Designing a minibinder against NuoE

A tyrosine in a loop of the target, NADH-quinone oxidoreductase subunit NuoE, offered an aromatic ring and a hydroxyl group near the middle of the binding site. The starting design, a 63-residue minibinder, lay across this site with its first and third helices. All structures and outcomes here were computed, and none was measured.

Target sequence: MTNVSEIRKKTKLIVKKYSGDKSALIAVLQDIQEAFNYLPKDALATAAKALGIPVSRVYEVATFYTAFSLKPRGEHVVKICMGTACHVRGAAAIQDKMERTLCIKPGETTPDRKFSLETVNCVGACALGPVVVINTEYHGQMTMAKVDKIIGKLKEGGAQS

Starting binder: GPDEEEIREIMDQILELAQYGKPEEALKKFKKFKKRMKKSKEYKKFEEEMKEIMFALKARVAR

In silico complex, binder last:
């Protein structure tokens, strides 16, 4: 599905959106990660060439921030907000429930590549905490029962396989 | 002022907020942090990275 030619084409469009401005490196990386759920090697090489900067500089930035991932991730990326407000409202219990339900720890991906689990420090919606973000969709006021419901629905989306 | 490790951690948190949350809130927090940084001896070390972060935050807010 996502081949090298498609990765290069999308990355060139991303860089073109910012007029090839070297100051846009972080913005480019954010858009690449949004498009592919991680930073593919071919995207980083293409971005470096299109921006006219060393690929080593691109990797320095990409590895400096934990917001970026160089590893492919699961179809559904589950991010648990562990910011102070969410933590006070019980985010740790939600994390424990997710780990047990998915049988993985933060930083891991299920063997079937369906789910990845991460913790994040701040998502800007902690007043609605505990908050879980799945891909780009926010789920506030999380409870143990909501974990079962949400994960159950996402597992059913692949019932044919 | 904040030391180098604290600065990196704050910048990382701001990018996480912009990537996975509300970029307007990230920009507001970053502007506040930038004011603190201008008083810090560490400012010169991170000046270029902070310009790139500001660019990225403004781009996401404009979306």
């Amino acid at each position: 599905m996502t081949n090298v030619s498609e990765i290069r084409k999308k990355t060139k469009l991303i860089v073109k959106k910012y007029s090839g401005d070297k100051s846009a490196l972080i913005a480019v990386l954010q858009d690449i990660q949004e498009a592919f759920n991680y930073l593919p090697k071919d995207a980083l090489a293409t971005a470096a060439k299109a921006l006219g900067i060393p690929v080593s500089r691109v990797y320095e930035v990409a590895t400096f921030y934990t917001a970026f991932s160089l590893k492919p991730r699961g179809e559904h990326v589950v991010k648990i907000c562990m910011g102070t407000a969410c933590h006070v409202r019980g985010a740790a219990a939600i994390q424990d429930k997710m780990e047990r339900t998915l049988c993985i720890k933060p930083g891991e991906t299920t063997p079937d590549r369906k789910f990845s689990l991460e913790t994040v420090n701040c998502v800007g919606a902690c007043a609605l905490g505990p908050v879980v973000v799945i891909n780009t969709e926010y789920h506030g006021q999380m409870t143990m029962a909501k974990v079962d419901k949400i994960i159950g629905k996402l597992k059913e989306g692949g019932a044919q396989s | 002022g904040p030391d180098e490790e604290e600065i990196r951690e704050i910048m990382d948190q701001i990018l996480e907020l912009a990537q996975y949350g509300k970029p307007e809130e990230a920009l507001k927090k970053f502007k506040k942090f930038k004011k603190r940084m201008k008083k810090s001896k560490e400012y010169k070390k991170f000046e270029e990275e902070m310009k790139e972060i500001m660019f990225a935050l403004k781009a996401r807010v404009a979306r």

That tyrosine was the target's Y65. Every edit was to the binder, and each variant was built on the running best and compared with it.

Variant 1. Q19→S weakened predicted binding. In helix 1, the binder's Q19 had rested against the target's Q30 and hydrogen-bonded to its backbone, whereas serine hardly reached it. The binder's R63 also lost its salt bridge to the target's D31. Serine was probably too short for this gap.

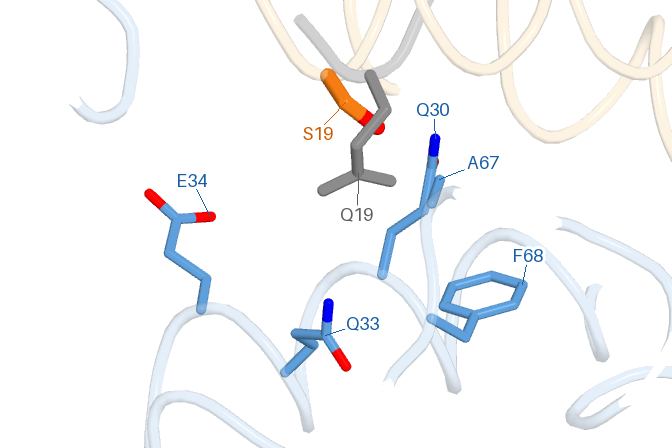
Q19→S near the target's Q30 and A67, with the old side chain gray, the new one orange and target residues blue. Throughout, dashed lines are the polar contacts of just the one model drawn; the text counts only contacts that most of the models share.

Variant 2. With E49→D, predicted binding was stronger. The glutamate in helix 3 had only grazed the target's I26, R57 and Y65, but aspartate formed a salt bridge with R57. The shorter side chain may have positioned the same charge better, outweighing hydrogen bonds lost to the target's Q30 and A67. This became the running best.

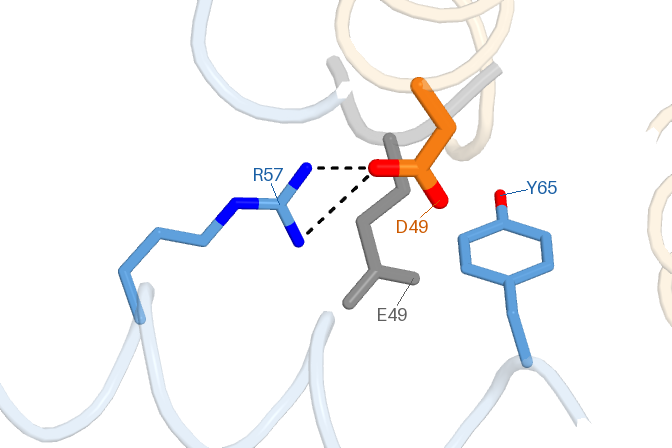
E49→D beside the target's R57 and Y65.

Variant 3. R63→D made predicted binding much weaker. The binder's last residue had formed salt bridges with the target's D31 and E34, and without that arginine no reliable pose emerged. A negative charge facing this acidic patch probably replaced attraction with repulsion.

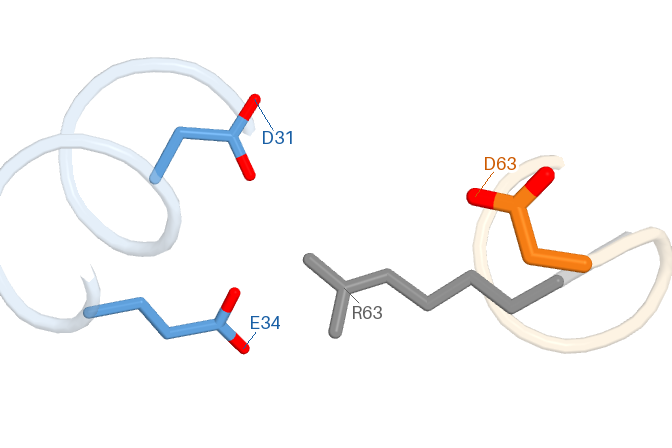
R63→D, overlaid on the earlier pose, with the target's D31 and E34.

Variant 4. E16→Q + E52→N gave stronger predicted binding and a new running best. In helix 1, glutamate had made only glancing contacts, while Q16 hydrogen-bonded to the target's T66 and lay against A67. In helix 3, N52 stayed against the target's S23 and I26 but gave up contact with L25 and a salt bridge to R57. Neutral amides may have suited these spots better, though this variant could not divide the credit.

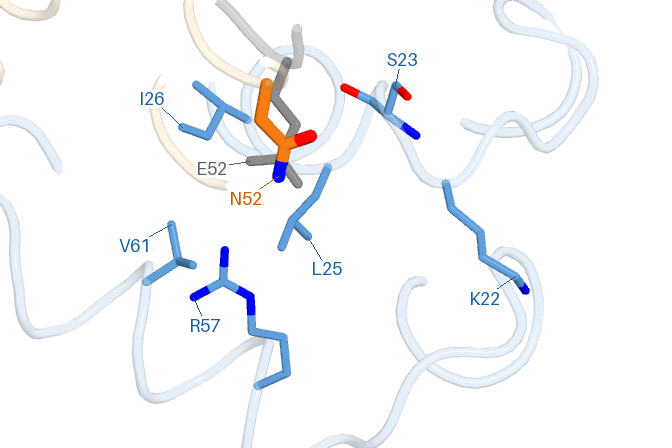
E52→N among the target's S23, L25, I26 and R57.

Variant 5. Predicted binding was far weaker after R8→I. The arginine, in helix 1, had lain against the target's F64, and the variant had no dependable pose. Arginine can lay its long chain and flat, charged tip along an aromatic ring, which a short, branched isoleucine probably could not reproduce.

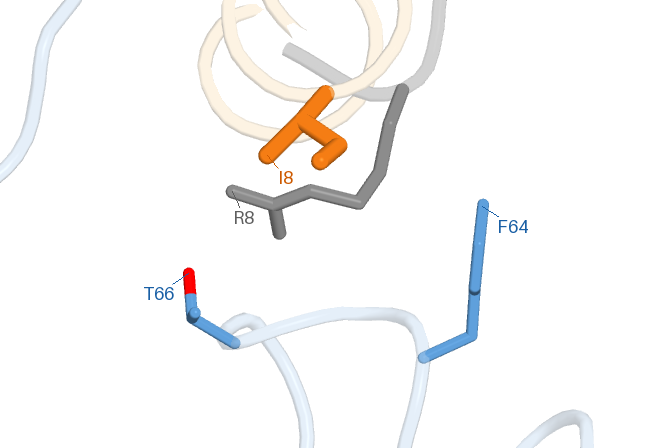
R8→I, overlaid on the earlier pose, with the target's F64 and T66.

Variant 6. Y20→Q left predicted binding much weaker. At the end of helix 1, the tyrosine had covered the target's K79, V120, V123 and Y138. With glutamine, the binder could not be placed with confidence. This largely nonpolar patch was probably a poor home for an amide.

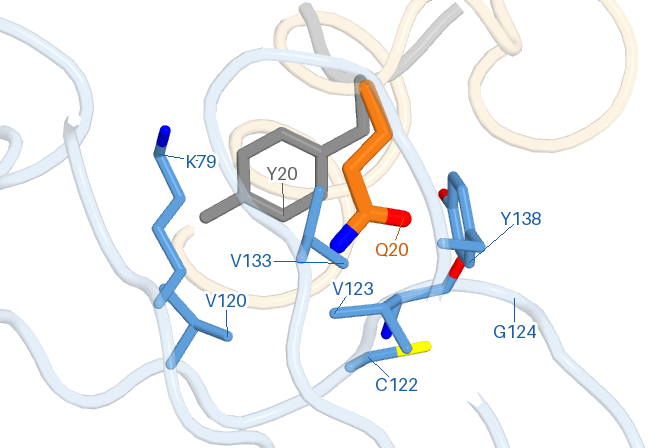
Y20→Q, overlaid on the earlier pose, with the target's K79, V120, V123 and Y138.

Variant 7. A59→E + R60→V, both in helix 3, sharply weakened predicted binding. E59 sat against the target's Y18, which alanine had only brushed. V60, however, made no lasting contact, where arginine had hydrogen-bonded to the target's Q30 and formed a salt bridge with E34. Losing the arginine was the likelier cause, but the added acid may have contributed.

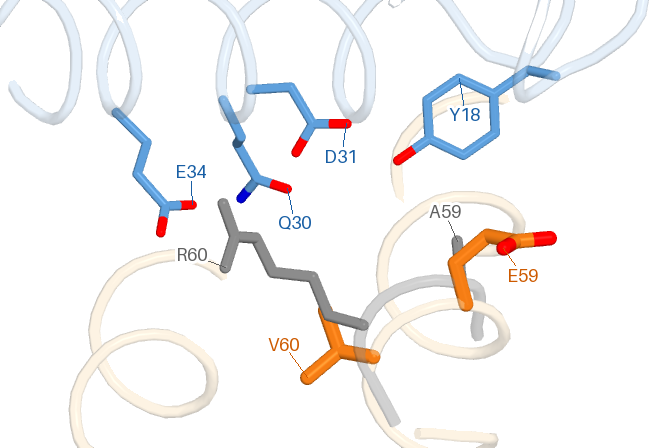
A59→E + R60→V near the target's Y18, Q30, D31 and E34.

Variant 8. For R8→K + A56→P, predicted binding was far weaker. The binder's R8 had touched the target's F64, and its A56 had nestled against the target's I26 and A27; the variant found no convincing pose. Proline lacks the backbone NH that a helix needs and may have distorted helix 3, while lysine lacks arginine's flat tip. Either could have been responsible.

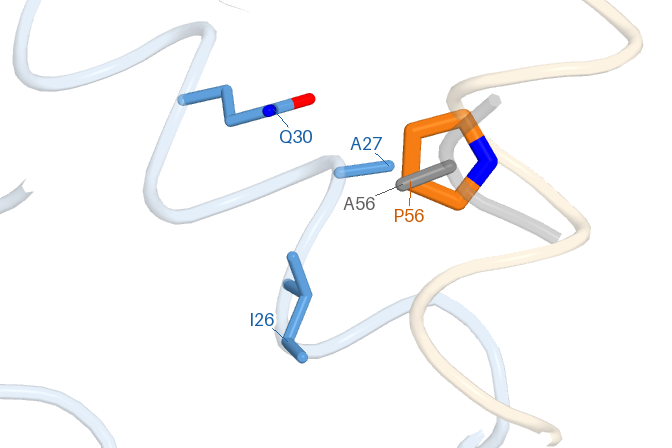
A56→P, overlaid on the earlier pose, with the target's I26, A27 and Q30.

Variant 9. E25→A + E48→A left predicted binding essentially unchanged, so the running best stood. The binder's position 25, in helix 2, had no persistent target contact before or after. In helix 3, A48 gave up a salt bridge with the target's R57. That bridge seemed dispensable, perhaps because the binder's D49 also paired with R57.

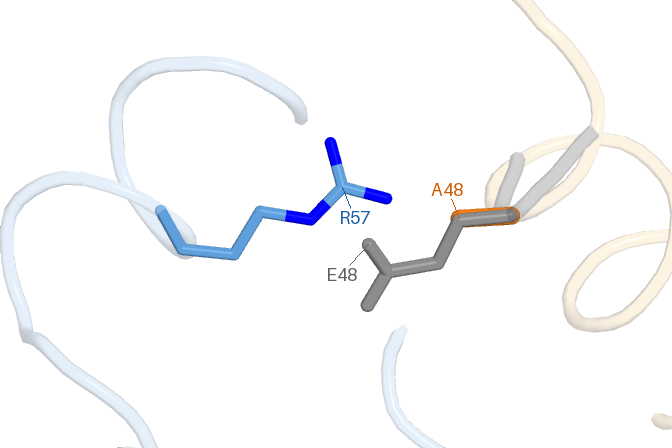
E48→A beside the target's R57.

Variant 10. Y20→W + N52→V produced weaker predicted binding. Tryptophan kept the target's V120 but traded K79, V123 and Y138 for C81, C122 and V133. Valine added the target's L25 to the S23 and I26 contacts, while the binder's D49 and R60 lost hydrogen bonds to the target's Y65 and Q30, respectively. The bulkier ring may have shifted the binder, though neither edit was tested alone.

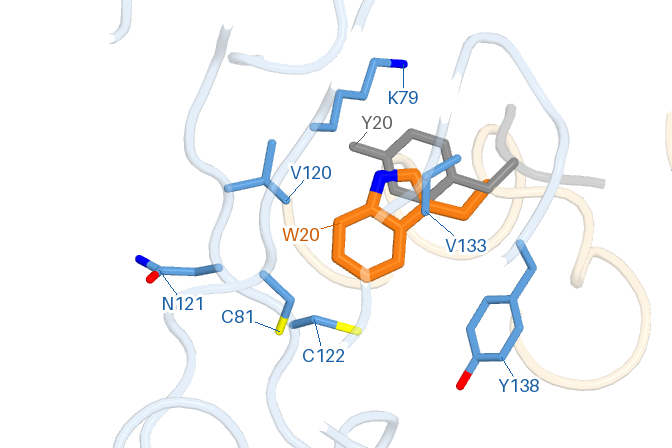
Y20→W among the target's K79, C81, V120, C122, V133 and Y138.

Variant 11. D12→S + Q16→E made no appreciable difference to predicted binding and was not kept. In helix 1, serine preserved aspartate's hydrogen bonds to the target's T66 but lost its contacts with Y65 and A67. E16 exchanged a hydrogen bond to T66 for a salt bridge with the target's K79. Gains and losses may have balanced.

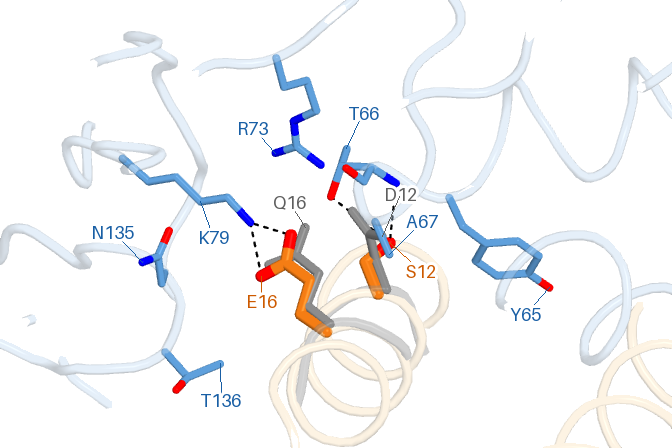
D12→S + Q16→E, with the old binder overlaid on the new pose, near the target's T66, A67 and K79.

Variant 12. Predicted binding held level with D12→N + L15→I, and the running best stayed. Asparagine kept the hydrogen bonds to the target's T66 and A67, suggesting that they needed no negative charge. Leucine had leaned on the target's Y65, and isoleucine also reached Q30, A67 and F68. The binder's Q16 meanwhile lost its hydrogen bond to T66, possibly offsetting the wider contact.

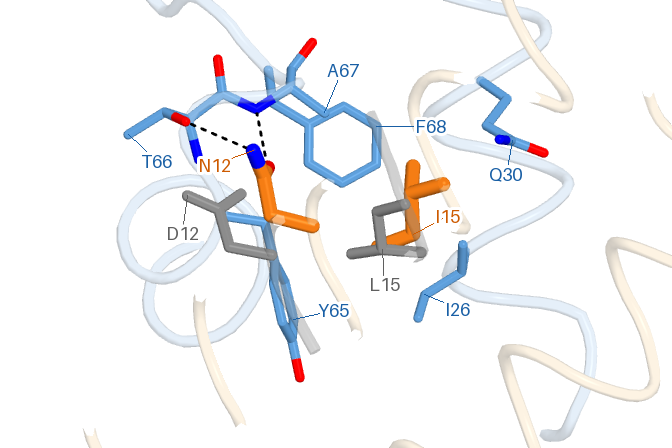
D12→N + L15→I with the target's Q30, Y65, T66, A67 and F68.

Variant 13. E25→L left predicted binding about the same and was set aside. The glutamate had made no regular target contact, and leucine merely skimmed the target's G124. This helix 2 position was probably too peripheral for a nonpolar side chain to help.

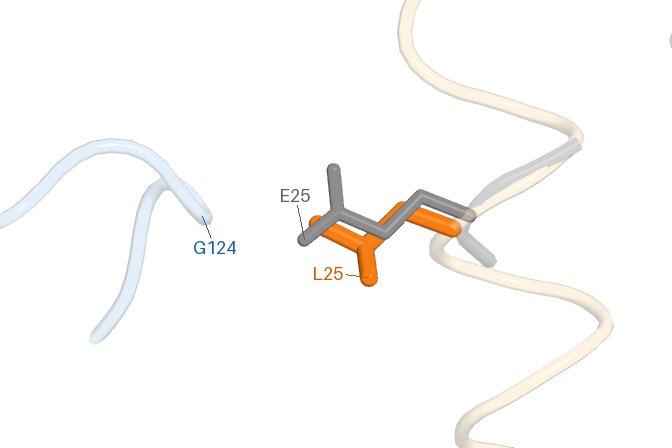
E25→L near the target's G124.

Variant 14. With D12→S + Q16→V, predicted binding was little changed, so neither edit was carried forward. Serine again retained hydrogen bonds to the target's T66. Valine could not form glutamine's hydrogen bond to T66 but still touched the target's A67. Position 16 thus seemed tolerant, at least alongside S12.

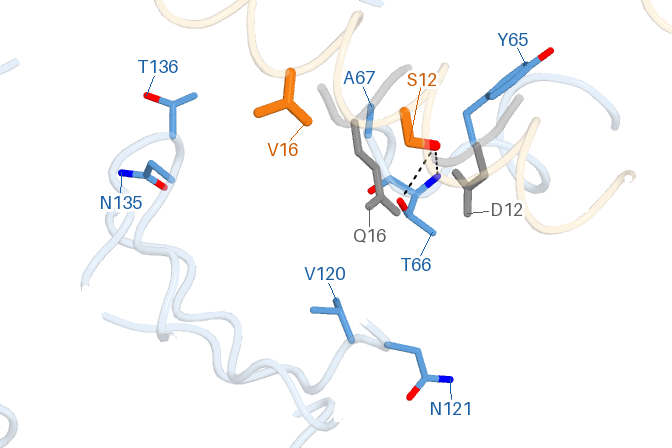
D12→S + Q16→V near the target's Y65, T66 and A67.

Variant 15. Y20→I strengthened predicted binding and became the running best. Isoleucine kept the target's K79 and Y138, exchanging V120 and V123 for V133. Nearby, the binder's L15 reached the target's F68, and its Q19 gained a hydrogen bond to the target's Q30. Together with the glutamine and tryptophan variants, this suggested that a compact, nonpolar side chain suited the patch and let helix 1 settle.

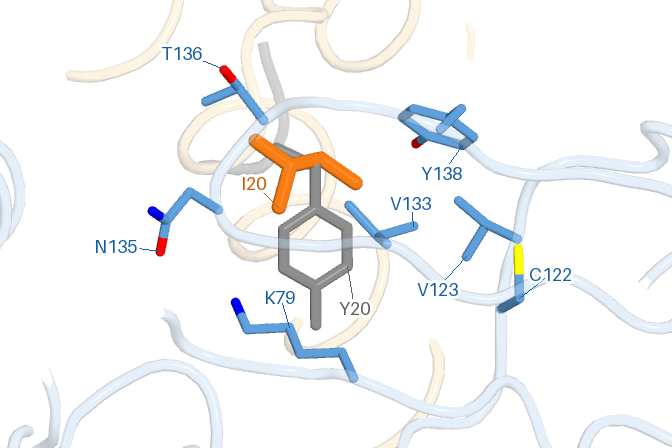
Y20→I among the target's K79, V123, V133 and Y138.

Variant 16. Predicted binding was weaker with N52→E. Glutamate kept the contacts with the target's S23 and I26 and restored the salt bridge to R57. However, the binder's Q19 lost its hydrogen bond to the target's Q30, its D49 no longer rested on the target's Y65, and its R60 lost a salt bridge to the target's D31. The new bridge may have pulled the binder out of a better fit, hinting that N52 had helped in variant 4.

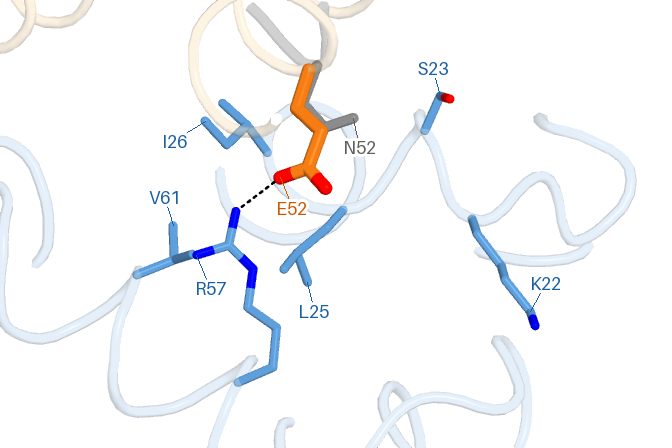
N52→E among the target's S23, I26 and R57.

Variant 17. Q16→E + L17→P resulted in weaker predicted binding. E16 formed a salt bridge with the target's K79 but gave up T66, A67 and V120. P17 lost leucine's contact with the target's V123, and the binder's Q19 lost its hydrogen bonds. Since E16 had been tolerated in variant 11, proline disturbing helix 1 was the more plausible cause.

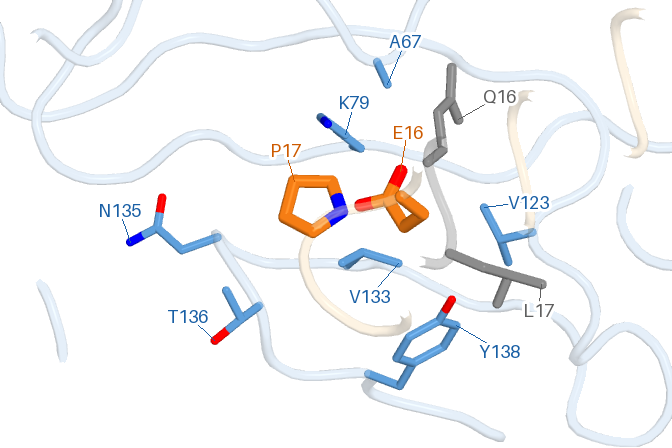
Q16→E + L17→P near the target's A67, K79, V123 and T136.

Variant 18. After I53→R, predicted binding was much weaker. The isoleucine in helix 3 had rested on the target's I26, and arginine yielded no trustworthy pose. A long, charged side chain was probably hard to accommodate at this nonpolar contact.

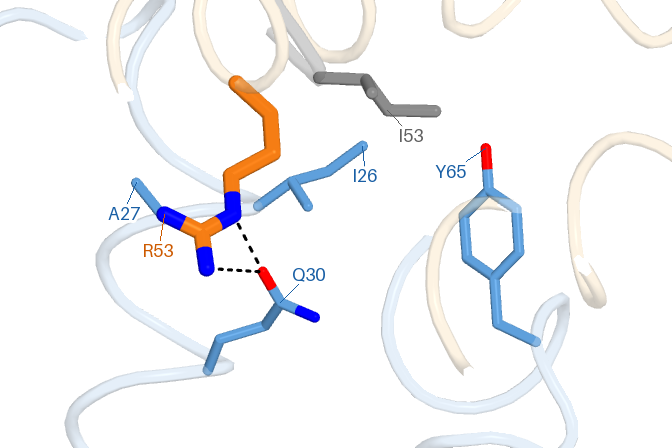
I53→R, overlaid on the earlier pose, with the target's I26, A27, Q30 and Y65.

The best design overall was variant 15, carrying E16→Q + Y20→I + E49→D + E52→N. Its predicted binding was far stronger than the starting design's, and its interface was modelled with confidence.

Final binder: GPDEEEIREIMDQILQLAQIGKPEEALKKFKKFKKRMKKSKEYKKFEEDMKNIMFALKARVAR

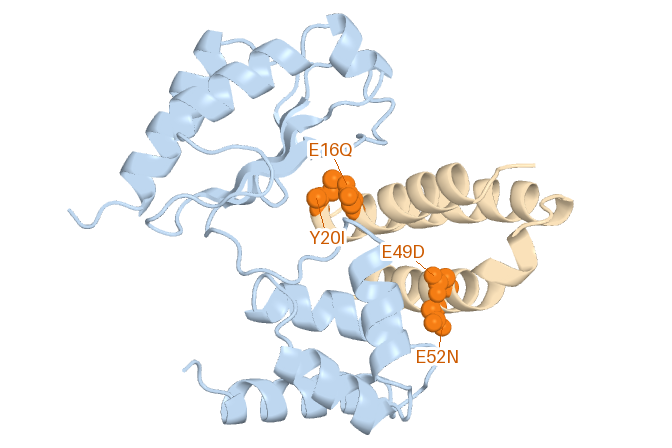
The final complex, with the target pale blue, the binder pale orange and side chains that differ from the start as orange spheres.

Along helix 1, the predictions favored arginine at binder position 8 against the target's F64, a polar residue at 12 to hydrogen-bond with the target's T66, and leucine or isoleucine at 15 against the target's Y65. They also favored glutamine at 19, reaching the target's Q30, and compact, nonpolar isoleucine at 20, against the target's K79, V133 and Y138. Binder positions 16 and 25 were more forgiving.

Along helix 3 and the tail, they favored aspartate at 49 for the target's R57, neutral asparagine at 52, nonpolar I53 and small A56 against the target's I26, and arginines at 60 and 63 facing the target's D31 and E34. The evidence for positions 56 and 60 came only from paired edits. The predictions argued against acids facing that acidic patch, a charge at 53, a short side chain at 19, an amide at 20 and, less certainly, proline within either contacting helix. An extra salt bridge was not always a predicted gain, so each new contact had to be weighed against those lost elsewhere.